The target is Rho termination factor-like N-terminal domain-containing protein.

Target sequence: MAYVTYKGTNASLTLHGTRFEPKVPVLIESESVLKKLRDRVDFEIREEKVIPLEDLTLVQLKDKAKASEIEGFSDMKKPELIKALRDKENAALGDDLGGKKEKDNANTDDPPTA

Starting minibinder sequence: MNLYRATYVATGRSVIVTERQLDEVGAEYVKRRYGVTDDDFEIQVPPKNGGYEVVVVFEKDPDKKRPIMNVEKVPSQ

Backbone model:
Amino acid sequence: MAYVTYKGTNASLTLHGTRFEPKVPVLIESESVLKKLRDRVDFEIREEKVIPLEDLTLVQLKDKAKASEIEGFSDMKKPELIKALRDKENAALGDDLGGKKEKDNANTDDPPTA
Amino acid sequence: MNLYRATYVATGRSVIVTERQLDEVGAEYVKRRYGVTDDDFEIQVPPKNGGYEVVVVFEKDPDKKRPIMNVEKVPSQ
């Protein structure tokens, strides 16, 4: 995905169902649309990188833990920070994952623990 | 909020829309009139300098700008 900014002379332009205005970045997720826009000189494209937690530096992980209000993050090592962030994300779902309810995977066979 | 009268070139009928609605109304008109999808064209709204034309450009004929609506600003009263 990428942020796309229209740089042409029109007041606005609508392309592939997306409205663009000069100097206003628009997030575009479709790679097929981005491919067509890369060929045009009237658009500027800034790629958005998504980095997995495992690829973040320790400093970046601590910053995320601070934003997520995880206590003791300054003393944590990288694996501990990754685990805490994943645990916080799961708790934010508010869902009891204990088993897996319900079964989107009818072929596996862990019995539900509920 | 600014309102605009967009008059369809082909029929002479008009709609009253906001500035942001011009592209949307134009795109829906083009899809209905020509039986195309969002992937087949773009809508261009030129800078405002009094009266102006909203145009469509089809992907299959990218060098041709086709006026679809004449636009004028409606007084805010």

All structures here are modeled, and every binding outcome is a prediction computed from them, not a measurement.

## Variant 1

The binder takes R20->M in helix 1 and I43->N, V45->L and P46->Y in strand 3. R20 rests against the like-charged target R19, and P46 grazes target N10 and A11. Backbone hydrogen bonds pair I43 with target T14, and V45 with target A11 and S12.

The variant scores below the starting design, which is kept. The backbone pairing survives, L45 and Y46 add contacts to target N10, and M20 leaves the interface. Binder D23 loses its hydrogen bond to target S12, which may help cancel the gains.

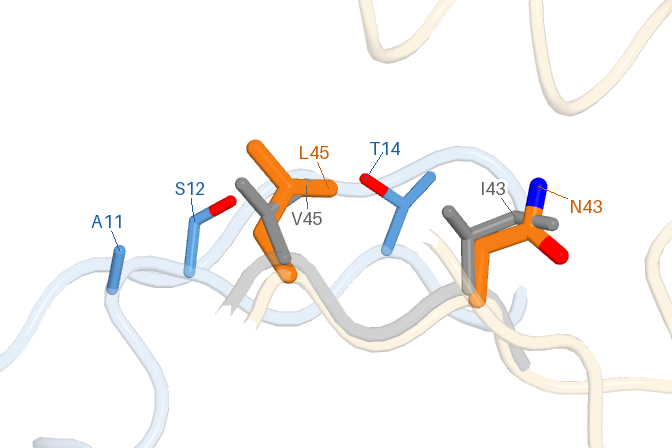
V45->L and I43->N beside target A11, S12 and T14, with old side chains gray, new ones orange and target residues blue. Dashes in these pictures mark polar contacts in a single prediction; the discussion ignores those that don't recur across predictions.

## Variant 2

Strand 3 receives F41->N, E42->Q, I43->L and P47->S. F41 brushes target T14, L15 and H16, while E42 lies against target L13 and L15 and forms a salt bridge with target R40. I43 pairs with target T14, and P47 touches target T9.

Predicted affinity decreases sharply, and no reliable pose emerges. Glutamine lacks the charge for that salt bridge, a plausible cause, though the other mutations could contribute.

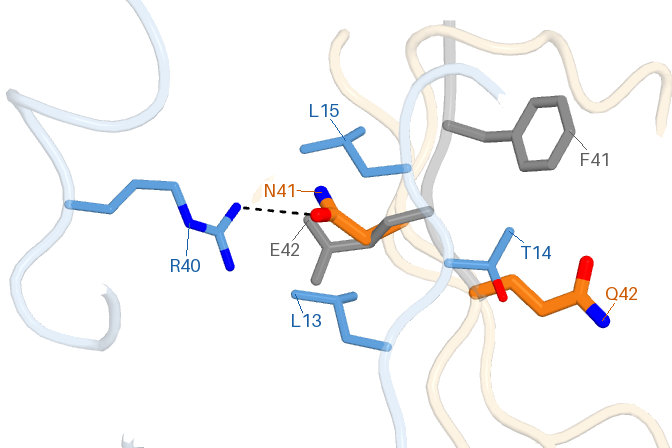
E42->Q and F41->N with target L13, T14, L15 and R40.

## Variant 3

I43->F and V45->Q change the strand 3 residues that pair with the target backbone, and P47->A shrinks the one resting on target T9.

The set is predicted to weaken binding. F43 leans on target T14, and Q45 adds hydrogen bonds to target S12, L13 and T14. However, the pose shifts, A47 gives up target T9, and binder D23 loses its bond to target S12 and its packing against target R19. Q45 may be competing with D23 for the same polar groups.

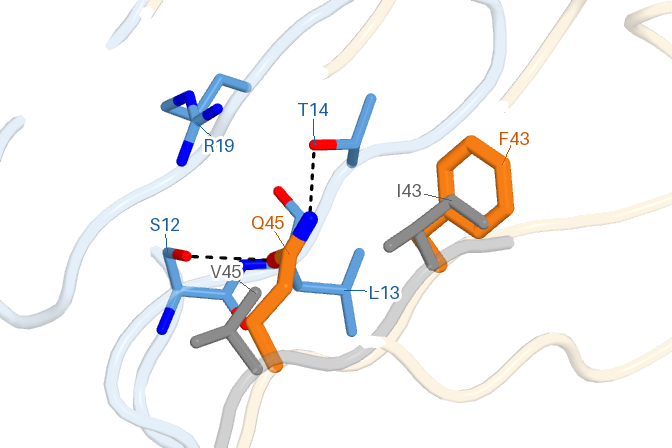
V45->Q and I43->F near target S12, L13, T14 and R19.

## Variant 4

The mutations are D23->L in helix 1, D39->T in a loop, and Q44->M and P47->I in strand 3. D23 hydrogen-bonds to target S12 and T14 and forms a salt bridge with target R19. D39 hydrogen-bonds to target H16, Q44 contacts target N10 and L13, and P47 meets target T9.

This variant scores far below the starting design and cannot be placed with confidence. Leucine can neither accept side-chain hydrogen bonds nor balance an arginine, so losing D23 is a likely contributor.

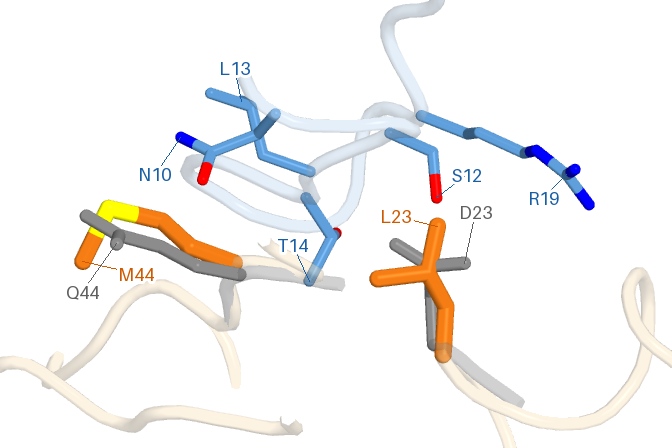
D23->L and Q44->M with target N10, S12, L13, T14 and R19.

## Variant 5

E19->Y and D23->Y put aromatic rings on helix 1, alongside P46->L in strand 3. Binder E19 and P46 only skim the target, whereas D23 engages target S12, T14 and R19.

The mutations are predicted to destabilize the complex severely, leaving no dependable pose. A bulky, neutral tyrosine probably fits poorly where a small acid sits between hydroxyls and a positive charge.

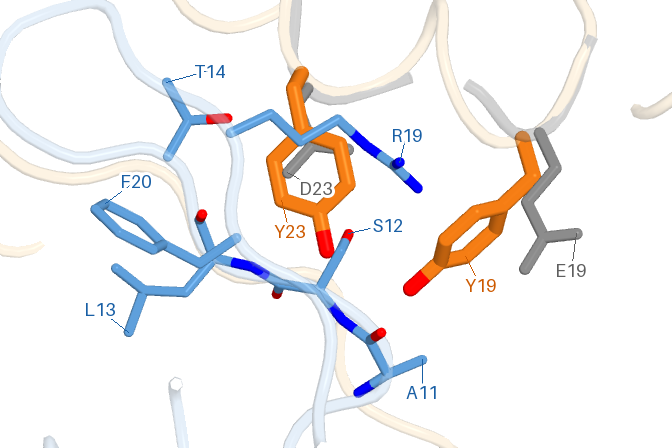
D23->Y and E19->Y, laid onto the earlier design's pose, with target A11, S12, L13, T14, R19 and F20.

## Variant 6

E42->W, I43->H, V45->T and P47->Y all fall in strand 3. The original residues supply the salt bridge to target R40, the backbone pairing and the contact with target T9.

Predicted affinity decreases steeply, and the binder's placement is uncertain. Trading the acid at 42 for a large ring may be responsible, but so may the wider rewriting of the strand.

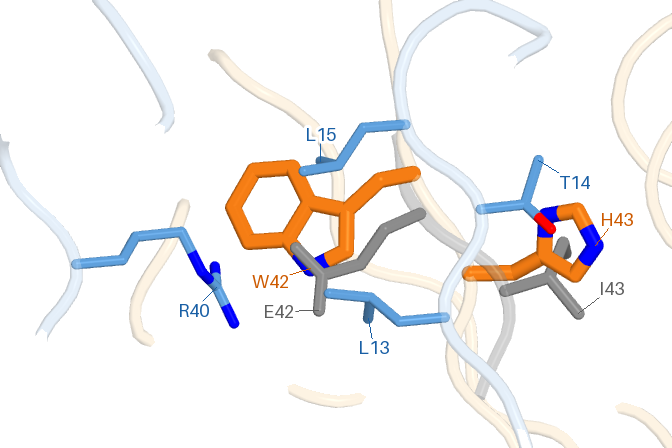
E42->W and I43->H beside target L13, T14, L15 and R40.

## Variant 7

The loop mutation D39->Q joins I43->Q, Q44->S and V45->F in strand 3. D39 bonds to target H16, Q44 lies over target N10 and L13, and its two neighbors pair with the target backbone.

Together they are predicted to weaken binding greatly. Without a trustworthy pose, the cause is a guess: serine may be too short to cover target L13, and replacing both beta-branched residues, which favor strand geometry, may loosen the pairing.

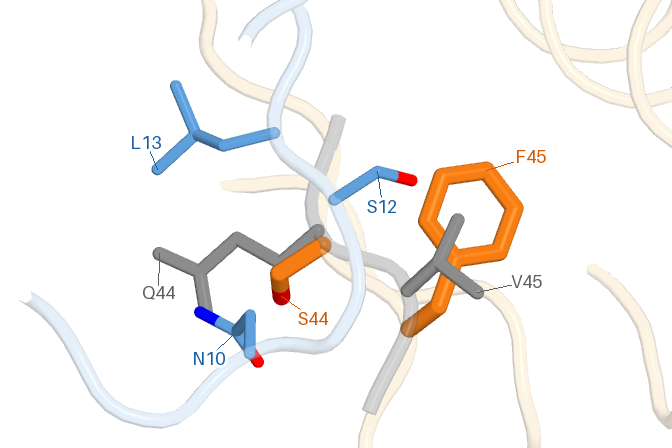
V45->F and Q44->S, laid onto the earlier design's pose, with target N10, S12 and L13.

## Variant 8

This variant combines D23->T, D38->N, V45->H and P47->Q. Helix residue D23 holds target S12, T14 and R19, and loop residue D38 sits against target H16 and G17. In the strand, V45 pairs with target A11 and S12, and P47 touches target T9.

It scores below the starting design. In a shifted pose, T23 merely rests on target T14 and N38 keeps only target H16, while H45 preserves the pairing and Q47 meets target A11. Binder E19 picks up a salt bridge to target R19, apparently without making up for the losses.

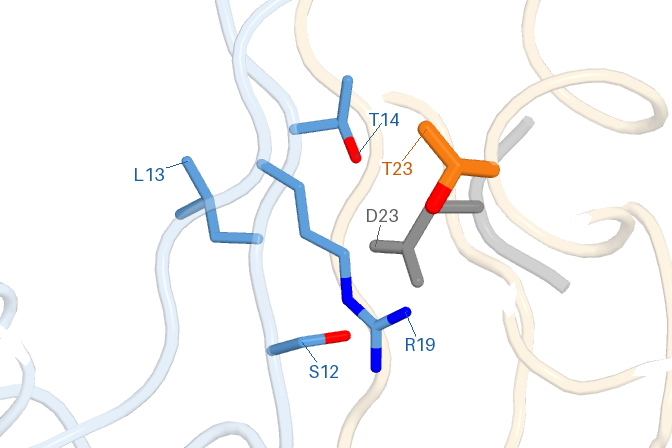
D23->T with target S12, L13, T14 and R19.

## Variant 9

E19->D shortens a helix residue that grazes target R19, and D38->A trims the loop contact with target H16 and G17. Q44->Y enlarges the strand residue over target N10 and L13.

Predicted affinity decreases. Y44 keeps both contacts and adds a hydrogen bond to target R40, D19 stays peripheral, and A38 hardly reaches its partners. The lost loop packing may outweigh the new bond, although tyrosine could carry its own cost.

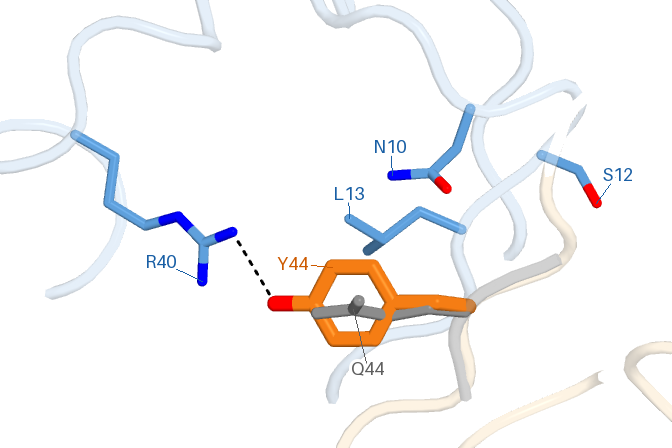
Q44->Y with target N10, S12, L13 and R40, the old binder laid onto the new pose.

## Variant 10

D23->T returns in helix 1, now with F41->T and P46->H in strand 3. D23 bonds to target S12, T14 and R19, while F41 and P46 make only glancing contact.

The combination is predicted to destabilize the complex. T23 hydrogen-bonds to target T14, H46 bonds to target N10, and T41 remains marginal. Both variants with threonine at 23 lose this position's salt bridge and its bond to target S12, suggesting that a hydroxyl is an incomplete substitute for a carboxylate.

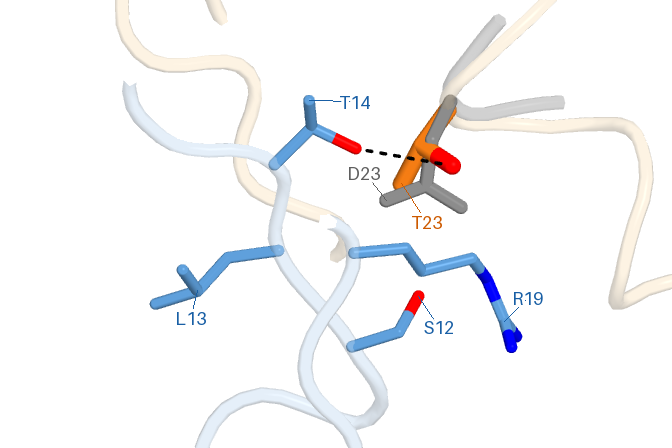
D23->T beside target S12, L13, T14 and R19.

## Variant 11

D23->L and E42->Y replace the acids facing target R19 and R40, respectively. I43->S and V45->H alter the strand residues paired with the target backbone.

The result scores far below the starting design, which is still the best design so far. No convincing pose is found, plausibly because both target arginines lose their salt-bridge partners at once.

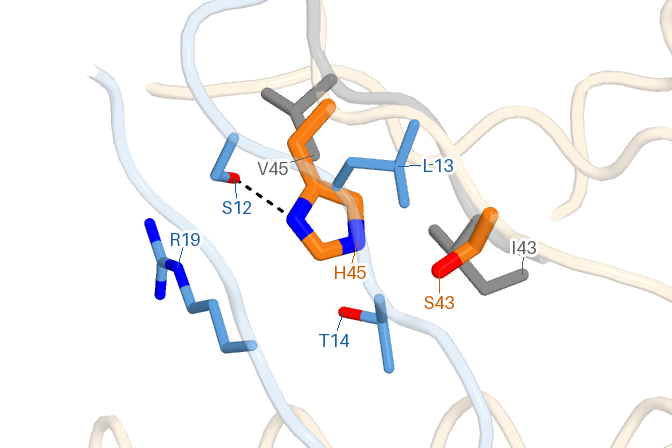
V45->H and I43->S with target S12, L13, T14 and R19.

## Variant 12

The binder takes E19->R in helix 1, Q44->H and P46->A in strand 3, and E53->Q in strand 4. Q44 contacts target N10 and L13, E19 and P46 lie at the fringe, and E53 has no lasting contact.

These mutations are predicted to strengthen binding, and all carry forward into the best design so far. H44 keeps its packing and adds a hydrogen bond to target N10, while the other new residues make little or no contact. The pose shifts, bringing binder P47 and Y52 onto target A11 and easing binder R20 off target R19. Better seating may explain the gain, but no single mutation can be credited.

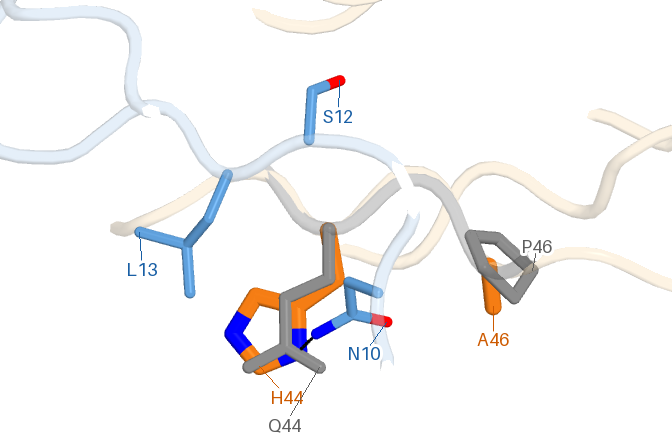
Q44->H and P46->A with target N10, S12 and L13, the old binder laid onto the new pose.

## Variant 13

R20->K, H44->Y and E59->Q are made on variant 12. Helix residue R20 is close to target R19, H44 bonds to target N10, and loop residue E59 forms a salt bridge with target K36.

Predicted affinity decreases by a wide margin. The pose moves, K20 only brushes target R19, Y44 hydrogen-bonds to target R40 instead of N10, and Q59 disengages. The missing salt bridge is a likely cause, though tyrosine at 44 also appears in the lower-scoring variant 9.

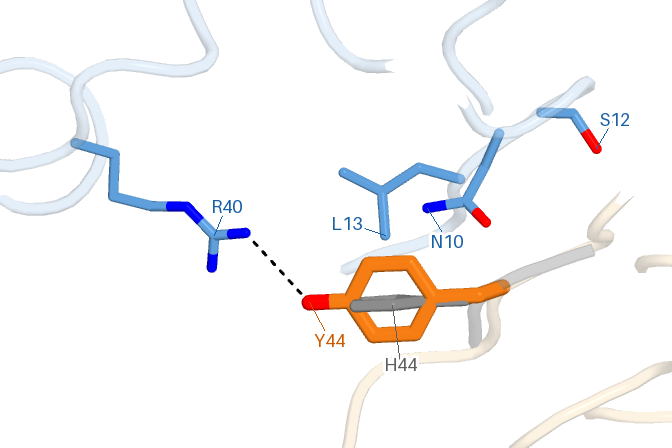
H44->Y near target N10, S12, L13 and R40.

## Variant 14

H44->Q restores the original strand 3 residue, together with N2->M near the N-terminus and K73->R in strand 5. Of the old residues, only H44 steadily touches the target, at N10 and L13.

The variant scores level with variant 12, which is retained. The pose shifts, and Q44 covers the same residues without the hydrogen bond to target N10, suggesting that this bond adds little.

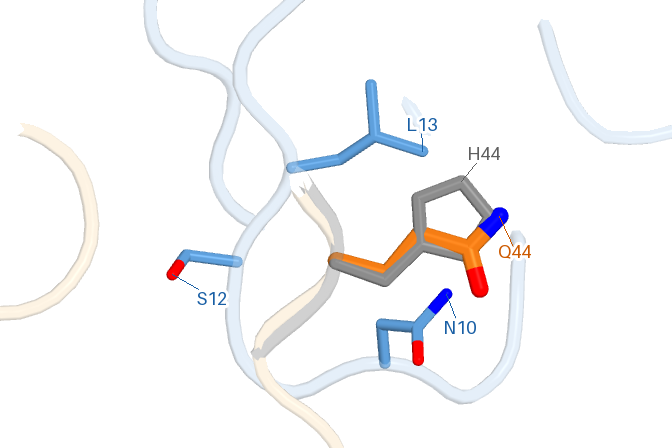
H44->Q with target N10, S12 and L13, the old binder laid onto the new pose.

## Variant 15

The loop mutations D39->N and G50->I accompany K73->H in strand 5. D39 lies against target H16 and hydrogen-bonds to it, while G50 and K73 have no stable partners on the target.

Predicted affinity is essentially unchanged, and the mutations are not kept. N39 preserves both interactions with target H16, although binder P47 slips off target A11. Position 39 therefore seems able to work without a negative charge.

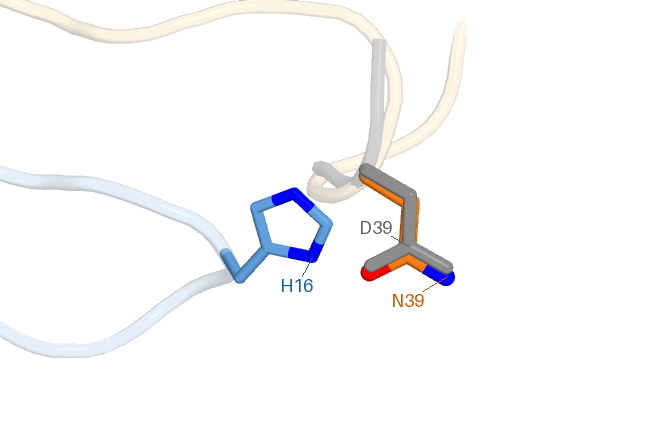
D39->N beside target H16.

## Variant 16

H44->Q and K73->R recur, this time with V54->I in strand 4. H44 contacts target N10 and L13, and neither V54 nor K73 holds a steady contact.

The complex is predicted to be about as stable as before, so variant 12 stays. Q44 again packs without a hydrogen bond, and binder R19 gains one to the backbone of target A11. These small differences may cancel or simply matter little.

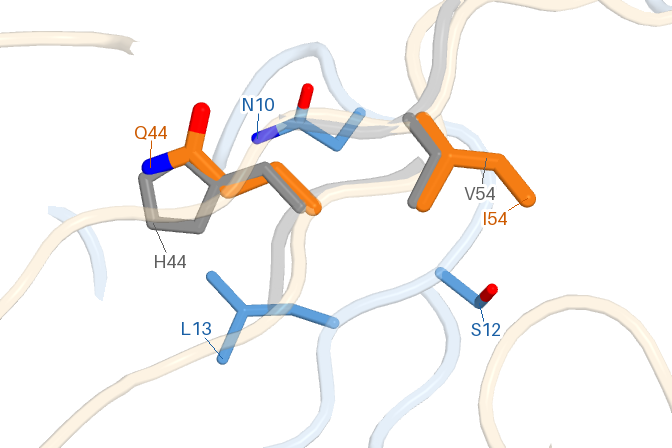
H44->Q and V54->I with target N10, S12 and L13.

## Variant 17

Binder R19->V in helix 1 comes with E42->H and V45->L in strand 3. Binder R19 has no persistent contact, E42 touches target L15 and bridges to target R40, and V45 pairs with target A11 and S12.

The set is predicted to weaken binding drastically, with no credible pose. Leucine at 45 allows pairing in variant 1, whereas every variant replacing E42 lacks a reliable pose. This points toward the glutamate, though it is never mutated alone.

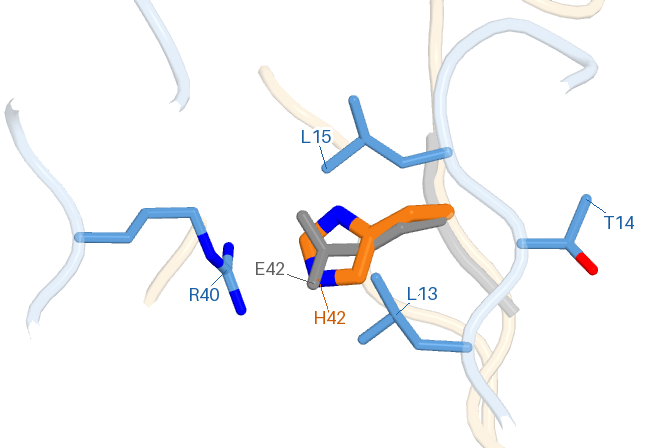
E42->H with target L13, T14, L15 and R40.

## Variant 18

M1->S and N2->M change the binder's N-terminus, which has no regular contact with the target. H44->Q replaces the histidine bonded to target N10.

Predicted affinity increases over variant 12, and all three mutations are kept. The pose shifts and Q44 rests on target N10 and L13, but binder S1 and M2 remain unengaged. The only differences from variant 14 are serine at 1 and lysine at 73, and their contacts do not explain the gain.

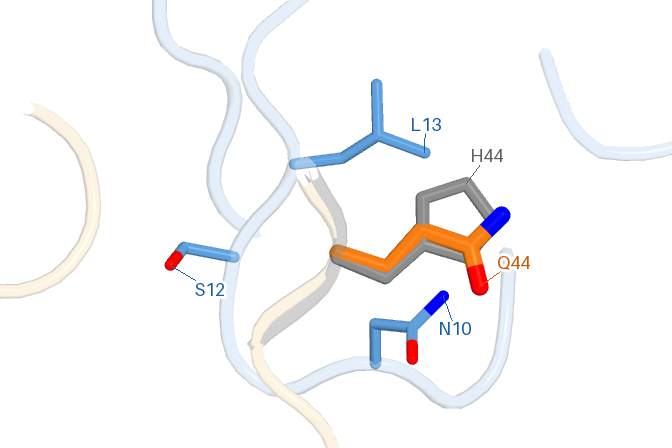
H44->Q beside target N10, S12 and L13.

## What the predictions favor

Variant 18 is the best overall and scores far above the starting design. It carries M1->S, N2->M, E19->R, P46->A and E53->Q.

Final sequence: SMLYRATYVATGRSVIVTRRQLDEVGAEYVKRRYGVTDDDFEIQVAPKNGGYQVVVVFEKDPDKKRPIMNVEKVPSQ

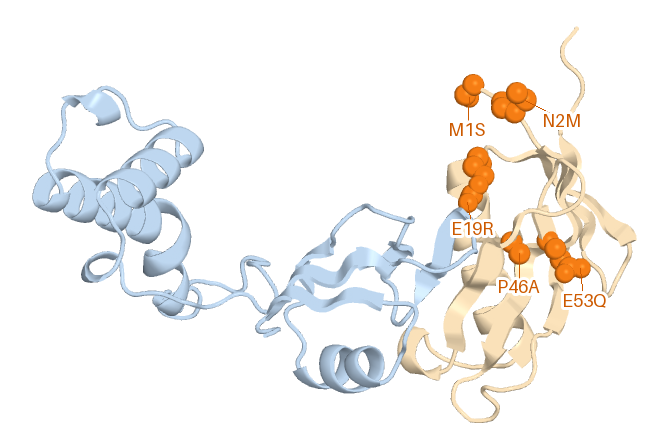
The whole final complex, with the target pale blue, the binder pale orange and side chains that differ from the start as orange spheres.

The predictions favor a binder strand that pairs with target A11, S12 and T14 through the backbones of I43 and V45. Other side chains can keep this pairing, but no variant replacing these beta-branched residues improves. Around the strand, the favored designs set acids against the target's basic residues: D23 with target R19, E42 with target R40, and E59 with target K36. D23 also accepts hydrogen bonds from target S12 and T14.

Elsewhere the models allow more freedom. Glutamine or histidine at 44 covers target N10 and L13, and aspartate or asparagine at 39 bonds to target H16, with D38 packed alongside. In the final model, binder P47 and Y52 rest on target A11, binder R19 bonds to target S12, and binder R20 forms a salt bridge with target E21.

The predictions argue against neutral or bulky replacements for D23, E42 and E59, and against extensive rewriting of strand 3, although all this evidence comes from combined mutations. They favor keeping the salt bridges and strand pairing intact while varying residues at or beyond the edge of the interface.